# A minibinder for an actinomycete serine/threonine protein phosphatase

The surface that this binder covers on its target, a serine/threonine protein phosphatase from Actinomycetes, consists of an exposed β-strand edge, a neighboring helix and several loops rich in charged residues. The binder is a small protein of 82 residues.

Target sequence: MSAPPPEGLPDPEDVFDHLRREDGEHVGYIEMSADGRFIPYDRLWVRRSEAMELDEAEAVLDAIGLRLLAEDWLLEEDDLQTGEASWTRVRIREIHRDRVIVARAMEDLSATNIAKSVDLIGAIELPLPTTRLRSAS

Starting binder sequence: GKVERIYGKGRIYPLPGYEPVAEAEKDGYKYEVEFSKKKRIILVRVRRGDDIYFFPYKLADPDVEVEEVDLEELLEEVAREL

A model of the two together, with the target as the first chain:
């Protein structure tokens, strides 16, 4: 008995990791399409372009990798009483292959030399790919 | 493990607006410490394999330089939260 692949993900046999050559950082994934072209996905498994040449797909991911790490995001929260989406500003706390953990920044009320800004409470884990995150820019 | 302070060019590719400060490695985790002068944020990025963790700390006192921070103590706190 085998589980079907998660929806929205390419066949793992057709996908390889892309490591940025300058530092070996895993900045995304590249799918080999049936027509011999390549599709870039970022670390959140978002498709970043139509099928293209390999070096072009690599360049797309190299440029995005730093932006992904630095961006604020909007998290969709359902508001069934109003019928409108509610979007909460979050930051990425952890990135994993199959999930992302996001949290709202918590301002420390203490006037100390170093104030922790990590939100240890209220972190939200999302399986990837997700439709609940979008760039806040 | 021991914290190695670095300045200038290293193996750390910092986030926009950050400069590399230090690195360390312990128990398979690679710690990369960056500092934003404008935001006064010390960012500890921790990596193991595909997993990346972000620990931002505000350096709120304007009279304290990042070089004065006890990075060993800070990284021990980070390690306890992994």
């Amino acid at each position: 008995m085998s589980a079907p692949p998660p929806e929205g993900l390419p066949d793992p046999e057709d996908v390889f990791d892309h490591l940025r050559r300058e530092d070996g950082e895993h900045v995304g994934y590249i799918e080999m399409s049936a027509d011999g072209r390549f599709i870039p996905y970022d670390r959140l498994w978002v498709r970043r372009s139509e099928a293209m040449e390999l070096d072009e797909a690599e360049a797309v991911l190299d440029a995005i990798g730093l932006r992904l790490l630095a961006e604020d995001w909007l998290l969709e929260e359902d508001d069934l009483q109003t019928g409108e989406a509610s979007w909460t500003r979050v930051r990425i706390r952890e990135i994993h292959r199959d999930r992302v953990i996001v949290a709202r920044a918590m301002e420390d009320l203490s006037a100390t030399n170093i104030a922790k800004s990590v939100d240890l409470i209220g972190a939200i884990e999302l399986p990837l790919p997700t439709t609940r995150l979008r760039s806040a820019s | 493990g021991k914290v190695e302070r670095i300045y200038g060019k290293g193996r750390i590719y910092p986030l926009p607006g950050y400069e590399p400060v230090a690195e360390a490695e312990k128990d398979g985790y690679k710690y990369e410490v960056e500092f934003s002068k404008k935001k006064r944020i010390i960012l500890v990025r921790v990596r193991r394999g595909d997993d990346i963790y972000f620990f931002p700390y505000k350096l709120a006192d304007p009279d304290v330089e990042v070089e004065e921070v006890d990075l060993e103590e800070l990284l021990e706190e980070v390690a306890r939260e992994l």

At the start, the binder's fourth strand lies along the target's strand, with backbone hydrogen bonds from binder Ile52 to target Ile95 and from binder Phe54 to target Arg93. On one side, binder Asp50 forms a salt bridge with target Arg97. On the other, the binder's Pro56 to Ala60 segment runs beside target residues Asn113 to Val118.

All structures here are predicted, and each outcome is computed from the modelled interface rather than measured. Every design is made by mutating the working design, the best binder found up to that point.

## The pairing strand and its neighboring loops

The binder with P16Q and I52L is predicted to be a far weaker candidate than the starting design. Binder Pro16 sits in a loop with no steady hold on the target, while Ile52 pairs with the backbone of target Ile95. The mutant cannot be placed reliably on the target. Leucine favors strands less than β-branched isoleucine, and losing proline may loosen the loop, but either mutation could be responsible. Neither is kept.

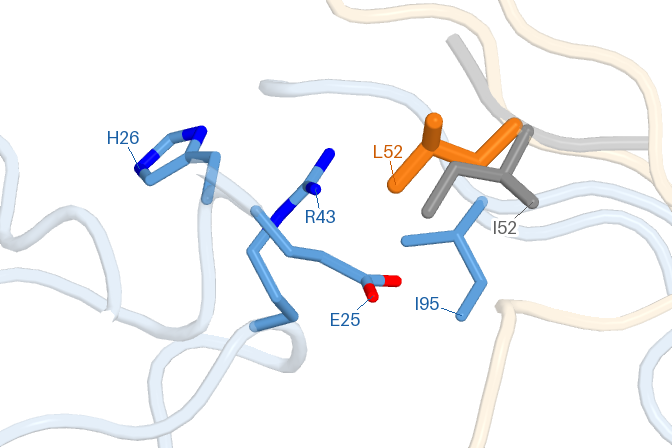
I52L laid onto the earlier pose, with the old side chain gray, the new one orange, and target Glu25, His26, Arg43 and Ile95 blue. In every panel, a dashed line is a polar contact in that particular model; the text counts only contacts that most of the models share.

Versus the working design, the combination of F54L and K58Y is predicted to bind better. Binder Phe54 rests against target Leu69, Ile92 and Arg93. The smaller leucine gives up Ile92 but keeps the other contacts and the strand pairing, with added hydrogen bonding to Arg93. Further along the strand, binder Tyr58 loses the backbone bond that lysine makes to target Ala115 and only grazes that segment. Binder Ile52 now reaches target Leu69, so the strand may be settling more snugly, although the credit cannot be divided. Both mutations enter the working design.

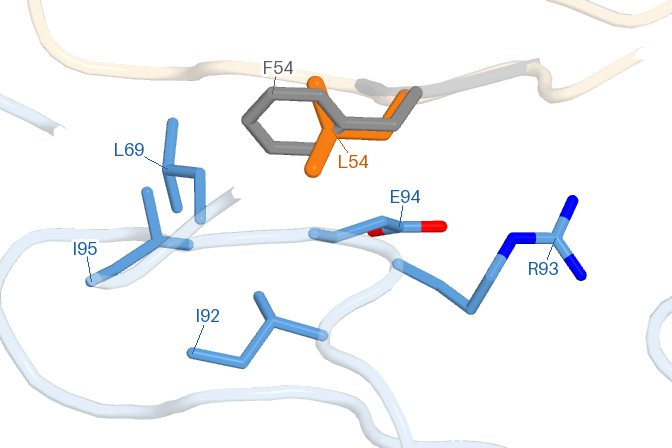
F54L beside target Leu69, Ile92, Arg93, Glu94 and Ile95.

The predicted outcome of D50W with L54I is a loss of target engagement. In the loop before the pairing strand, binder Trp50 hydrogen-bonds to target Asp17 and lies against Leu19, His26 and Arg97, but it forfeits the aspartate's salt bridge to Arg97 and hydrogen bond to His26. Binder Ile54 retains most of leucine's contacts. The new packing may be poor compensation for the lost polar bonds, or branching at position 54 may carry its own cost. Both mutations are dropped.

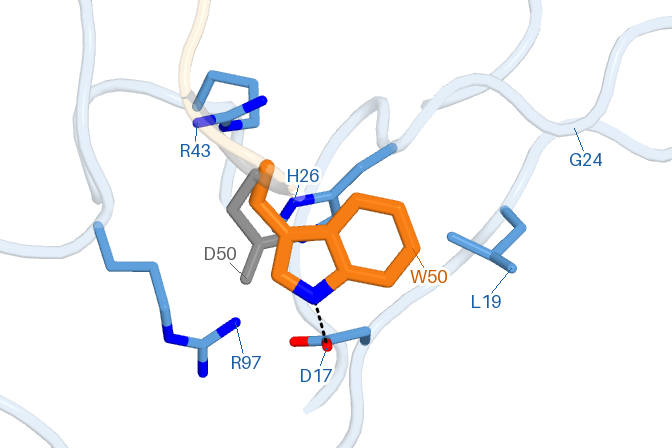
D50W among target Asp17, Leu19, His26, Arg43 and Arg97.

The variant carrying L15N and P16E is expected to bind less tightly than the working design. Both positions lie in a binder loop facing the target helix. Leu15 covers target Leu66 and Ala70, whereas asparagine merely brushes target Arg67. Glu16 replaces proline's packing against that arginine with a salt bridge. A plausible reading is that an exposed ion pair cannot repay the loss of hydrophobic contact. The loop stays as it was.

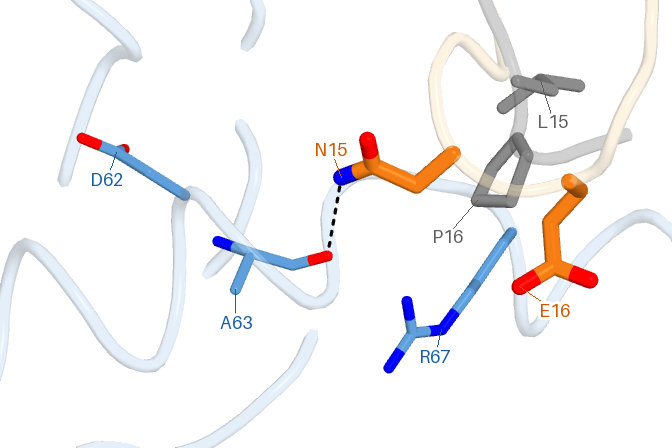
L15N and P16E near target Asp62, Ala63 and Arg67, with the old binder laid onto the new pose.

With L54E alone, the binder is a far weaker predicted candidate than the working design, and leucine stays. Binder Leu54 lies against target Leu69 and Arg93, but the glutamate version has no dependable modelled position. A nearby arginine might seem to invite an acid. However, the side chain must also sit beside a leucine, and the likely penalty is that of stripping water from a charged group.

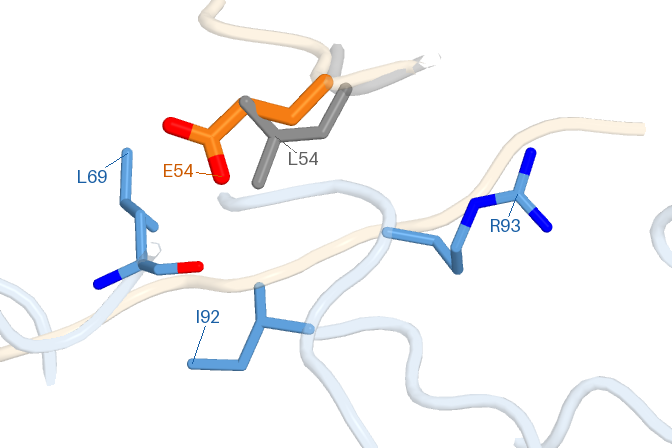
L54E laid onto the earlier pose, with target Leu69, Ile92 and Arg93.

Compared with the working design, D51A is predicted to bind about equally well. Binder Asp51, at the start of the pairing strand, both touches and hydrogen-bonds to target His96. Alanine keeps the touch without the bond, which suggests that the bond contributes little. The mutation is not carried forward.

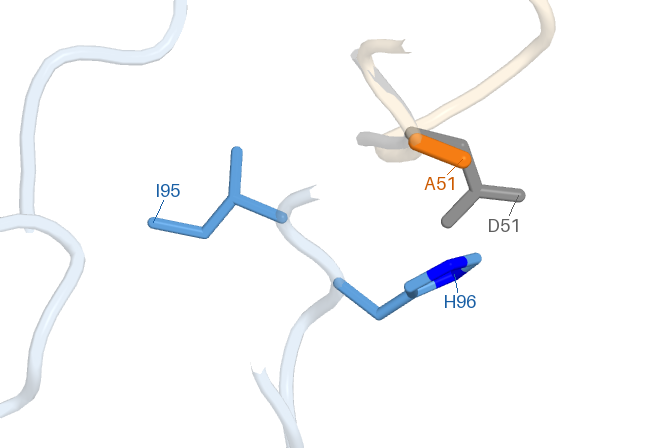
D51A next to target Ile95 and His96.

## The strand and the loop that follows it

For L54Q with V64E, the computed outcome is a large loss of engagement. Binder Leu54 packs within the paired strands, while Val64, in the following loop, only skims target Ile114. No trustworthy complex emerges after the change. Glutamine is uncharged, so polarity alone may be unwelcome at position 54, but the accompanying glutamate prevents a firm conclusion. The pair is discarded.

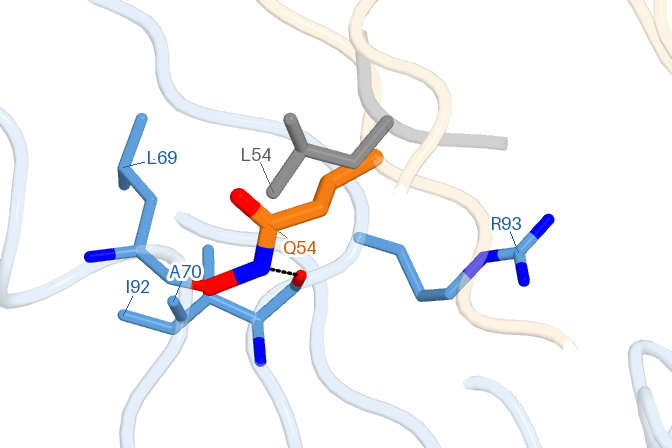
L54Q with target Leu69, Ala70, Ile92 and Arg93.

The Y13F and D61Y variant is modelled as binding about as tightly as the working design. At binder loop position 13, phenylalanine lies against target Arg20 and Glu22 just as tyrosine does, so the hydroxyl appears dispensable. Binder Asp61 has a marginal contact with target Asn113, and tyrosine there finds no lasting partner. The working design is unchanged.

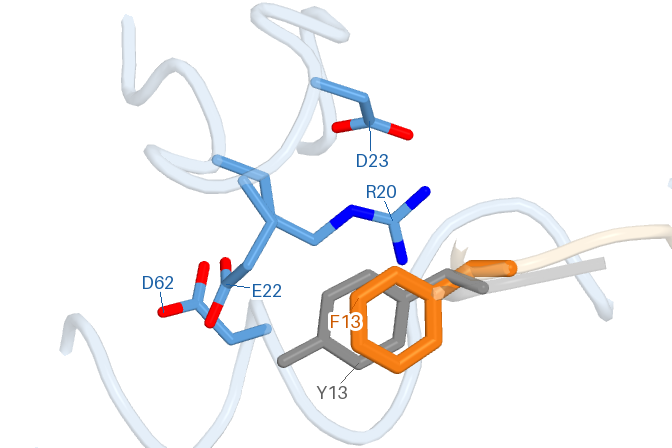
Y13F near target Arg20, Glu22, Asp23 and Asp62.

A binder bearing L54A and Y58D is predicted to be far weaker than the working design. Alanine removes most of the side chain that meets target Leu69 and Arg93, and aspartate puts a charge where tyrosine lightly meets target Asn113 to Lys116. The resulting binding mode is uncertain. Both replacements are also relatively poor strand formers, so lost packing and a less stable strand are both possible causes. Neither is adopted.

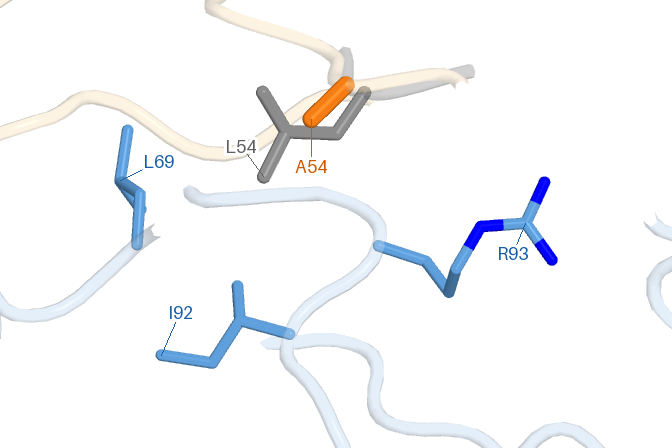
L54A laid onto the earlier pose, beside target Leu69, Ile92 and Arg93.

Against the working design, P56V is predicted to bind far worse. Binder Pro56 contacts target Val118, and with valine the binder has no well-defined place on the target. Valine is nonpolar and similar in size, so that contact does not explain the result. Proline's ring may hold the backbone in a shape that this part of the strand needs, and Pro56 is retained.

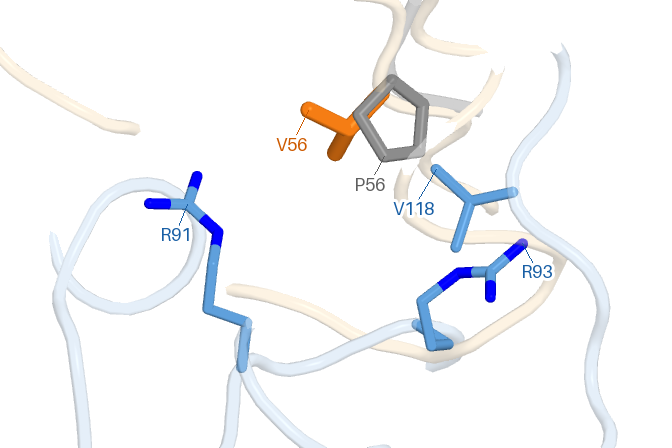
P56V laid onto the earlier pose, with target Arg91, Arg93 and Val118.

The expected result of L54V with Y58L is a large loss of engagement. Binder Leu54 reaches target Leu69, and Tyr58 sits loosely by the target segment around Ala115, but the mutant's contacts cannot be assigned with confidence. Valine suits strands and is hydrophobic, yet it may be too short here. Removing the aromatic ring at position 58 could also matter. Both mutations are set aside.

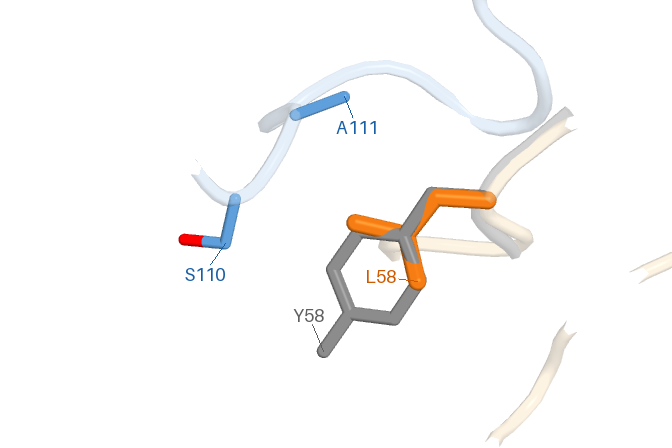
Y58L laid onto the earlier pose, near target Ser110 and Ala111.

The variant with I52Y and L54A is predicted to bind far less tightly than the working design. Binder Ile52 and Leu54 project from the same face of the strand and share target Leu69, with Ile52 also touching target Ile95. Enlarging one while shrinking the other yields no convincing complex. Bulk at position 52 apparently does not substitute for bulk at 54, and both residues stay.

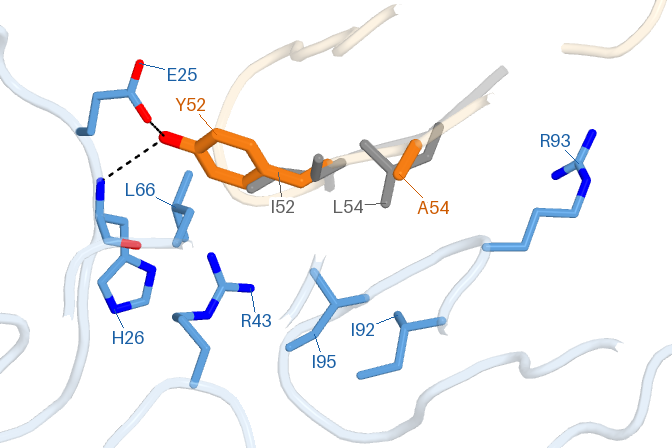
I52Y and L54A with target residues including His26, Leu66, Ile92, Arg93 and Ile95.

With L54F and A60P, the binder is computed to be a far weaker candidate, so neither is kept. In the working design, Leu54 pairs with target Arg93 and the loop residue Ala60 lightly meets target Ala111, Asn113 and Ile114. The mutant's placement is unresolved. Because phenylalanine is accommodated at position 54 in the starting design, suspicion falls on Pro60, which restricts the backbone and lacks an amide hydrogen, though this design does not isolate it.

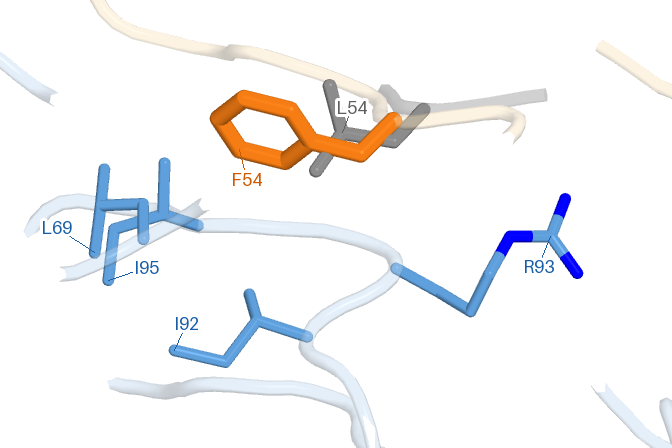
L54F beside target Leu69, Ile92, Arg93 and Ile95.

## The sheet facing target Glu25

Versus the working design, E32H is predicted to bind far better. Binder Glu32, on the second strand, holds its negative charge close to target Glu25. Histidine hardly contacts that residue, but on the binder's third strand Arg45 now forms a salt bridge with it, and Arg47 hydrogen-bonds to the backbone of target Gly24. The gain probably comes from removing repulsion and freeing the arginines to face the target. E32H joins the working design.

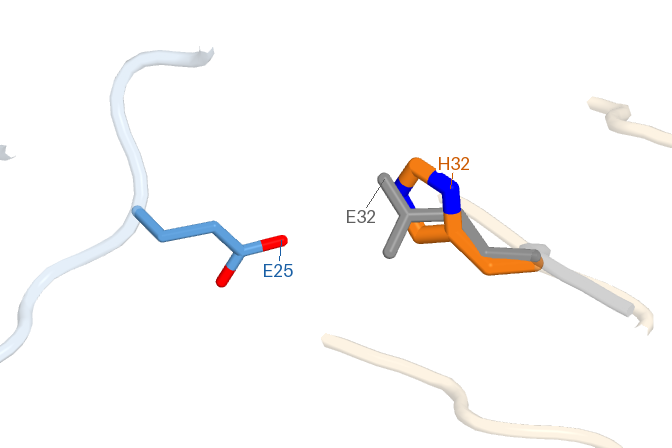
E32H opposite target Glu25.

The predicted outcome of P16E with R45S is essentially no change in engagement. Binder Glu16 adds a salt bridge to target Arg67, while Ser45 surrenders the one to target Glu25. Among other shifts, binder Asp50 gains a salt bridge to target Arg43, and binder Arg47 loses its bond to target Gly24. Gains and losses may cancel, or each may be small. Neither mutation is taken up.

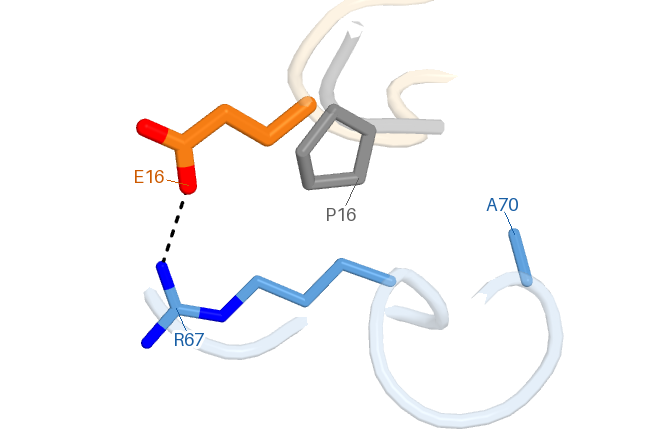
P16E beside target Arg67 and Ala70.

## The rims of the interface

The I42M and Y57F variant is expected to bind about as tightly as the working design. On the binder's third strand, position 42 loses a faint contact with target Ala115. On the fourth, the ring at position 57 exchanges target Ala115 and Lys116 for Leu109 and Ile114 while staying against Ser117. This rim seems to accept alternative packing arrangements, and the working design stands.

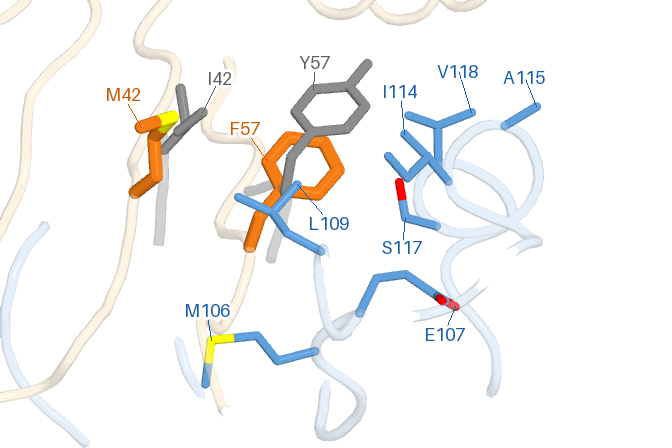
Y57F and I42M with target residues including Leu109, Ile114, Ala115 and Ser117.

The binder with A60G is a comparable candidate in the prediction. Binder Ala60 rests on target Ala111, whereas glycine makes a backbone hydrogen bond with target Asn113, and binder Tyr58 gains contacts with target Met106 and Ser117. The cost of ordering a more flexible loop may offset these additions. Alanine remains.

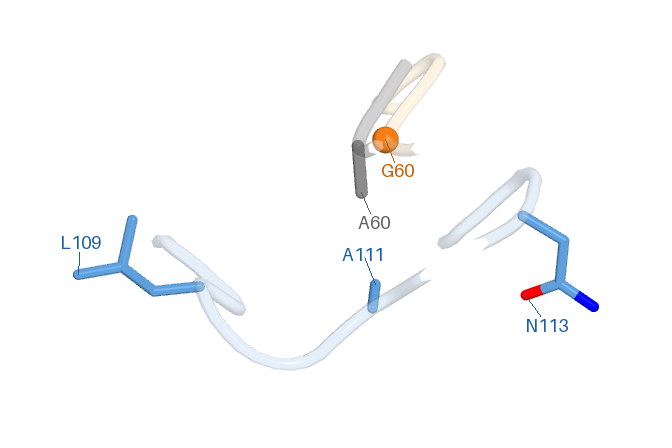
A60G near target Leu109, Ala111 and Asn113.

Relative to the working design, P16A with Y58L is predicted to bind worse. Binder Pro16 presses against target Arg67, which alanine scarcely reaches. Binder Leu58 preserves the backbone bond that Tyr58 now makes to target Lys116, but binder Arg47 lets go of target Gly24. Reduced loop packing or the missing aromatic ring could account for the decline. Neither mutation is kept.

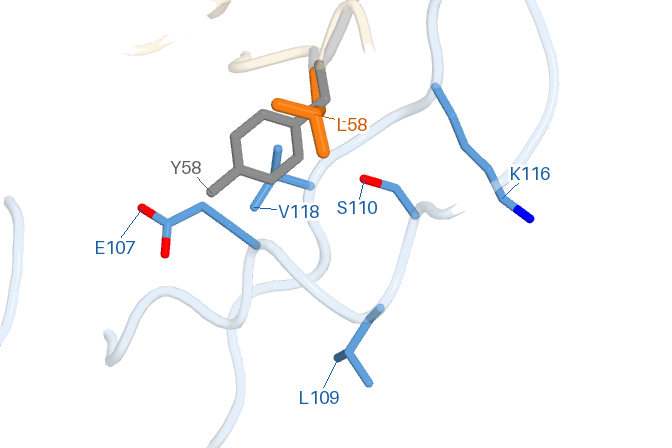
Y58L with target Glu107, Leu109, Ser110, Lys116 and Val118.

For Y13W with Y57E, the predicted outcome is an improvement in engagement. Binder Tyr13 lies against target Arg20, Glu22 and Asp23, while tryptophan only grazes that loop. Binder Glu57 abandons tyrosine's contacts with target Ala115 to Ser117. Elsewhere, binder Ile12 gains target Glu22, binder Pro56 moves from target Val118 to Met106, and binder Leu54 parts from target Leu69. Since both mutated residues lose contact, their own interactions do not explain the gain, which may reflect a reseating of the binder. Both mutations are carried forward.

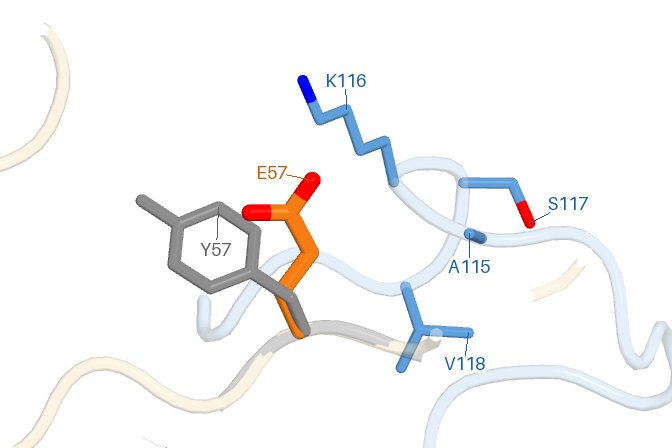
Y57E beside target Ala115, Lys116, Ser117 and Val118.

## The interface as a whole

The best design combines Y13W, E32H, F54L, Y57E and K58Y. It is predicted to bind far better than the starting design, and its interface is modelled with confidence.

Final binder sequence: GKVERIYGKGRIWPLPGYEPVAEAEKDGYKYHVEFSKKKRIILVRVRRGDDIYLFPEYLADPDVEVEEVDLEELLEEVAREL

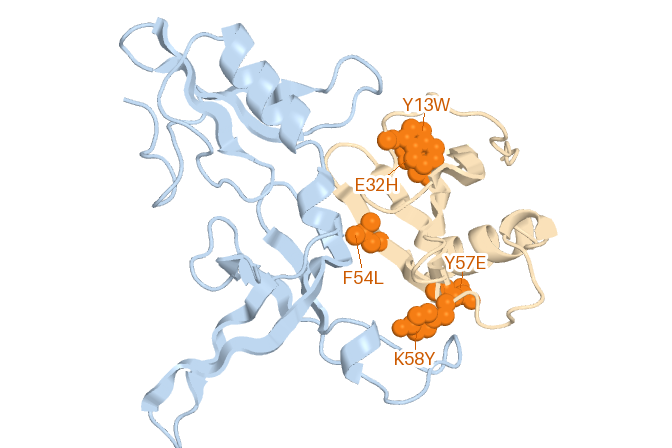
The final complex, with the target pale blue, the binder pale orange and the side chains that differ from the start as orange spheres.

The predictions favor a binder strand that pairs with target Arg93 and Ile95 and carries substantial hydrophobic side chains, best represented by isoleucine at position 52 and leucine at 54, followed by proline at 56. Binder Leu15 and Pro16 cover the target helix from Leu66 to Ala70, binder Tyr58 meets target Met106, and binder Asp50 supplies polar bonds to target His26 and Arg97. Support for most of these choices comes from paired mutations, so it is less direct than that for Pro56.

Opposite target Glu25, the predictions favor a neutral or positive binder surface, here His32 with Arg45 and Arg47. Binder positions 13, 51 and 57 leave room for variation. The clearest things to avoid are an acid at position 32 or 54 and the replacement of Pro56. With less certainty, the predictions also disfavor small or polar residues at 54, a polar residue at 15 and proline at 60.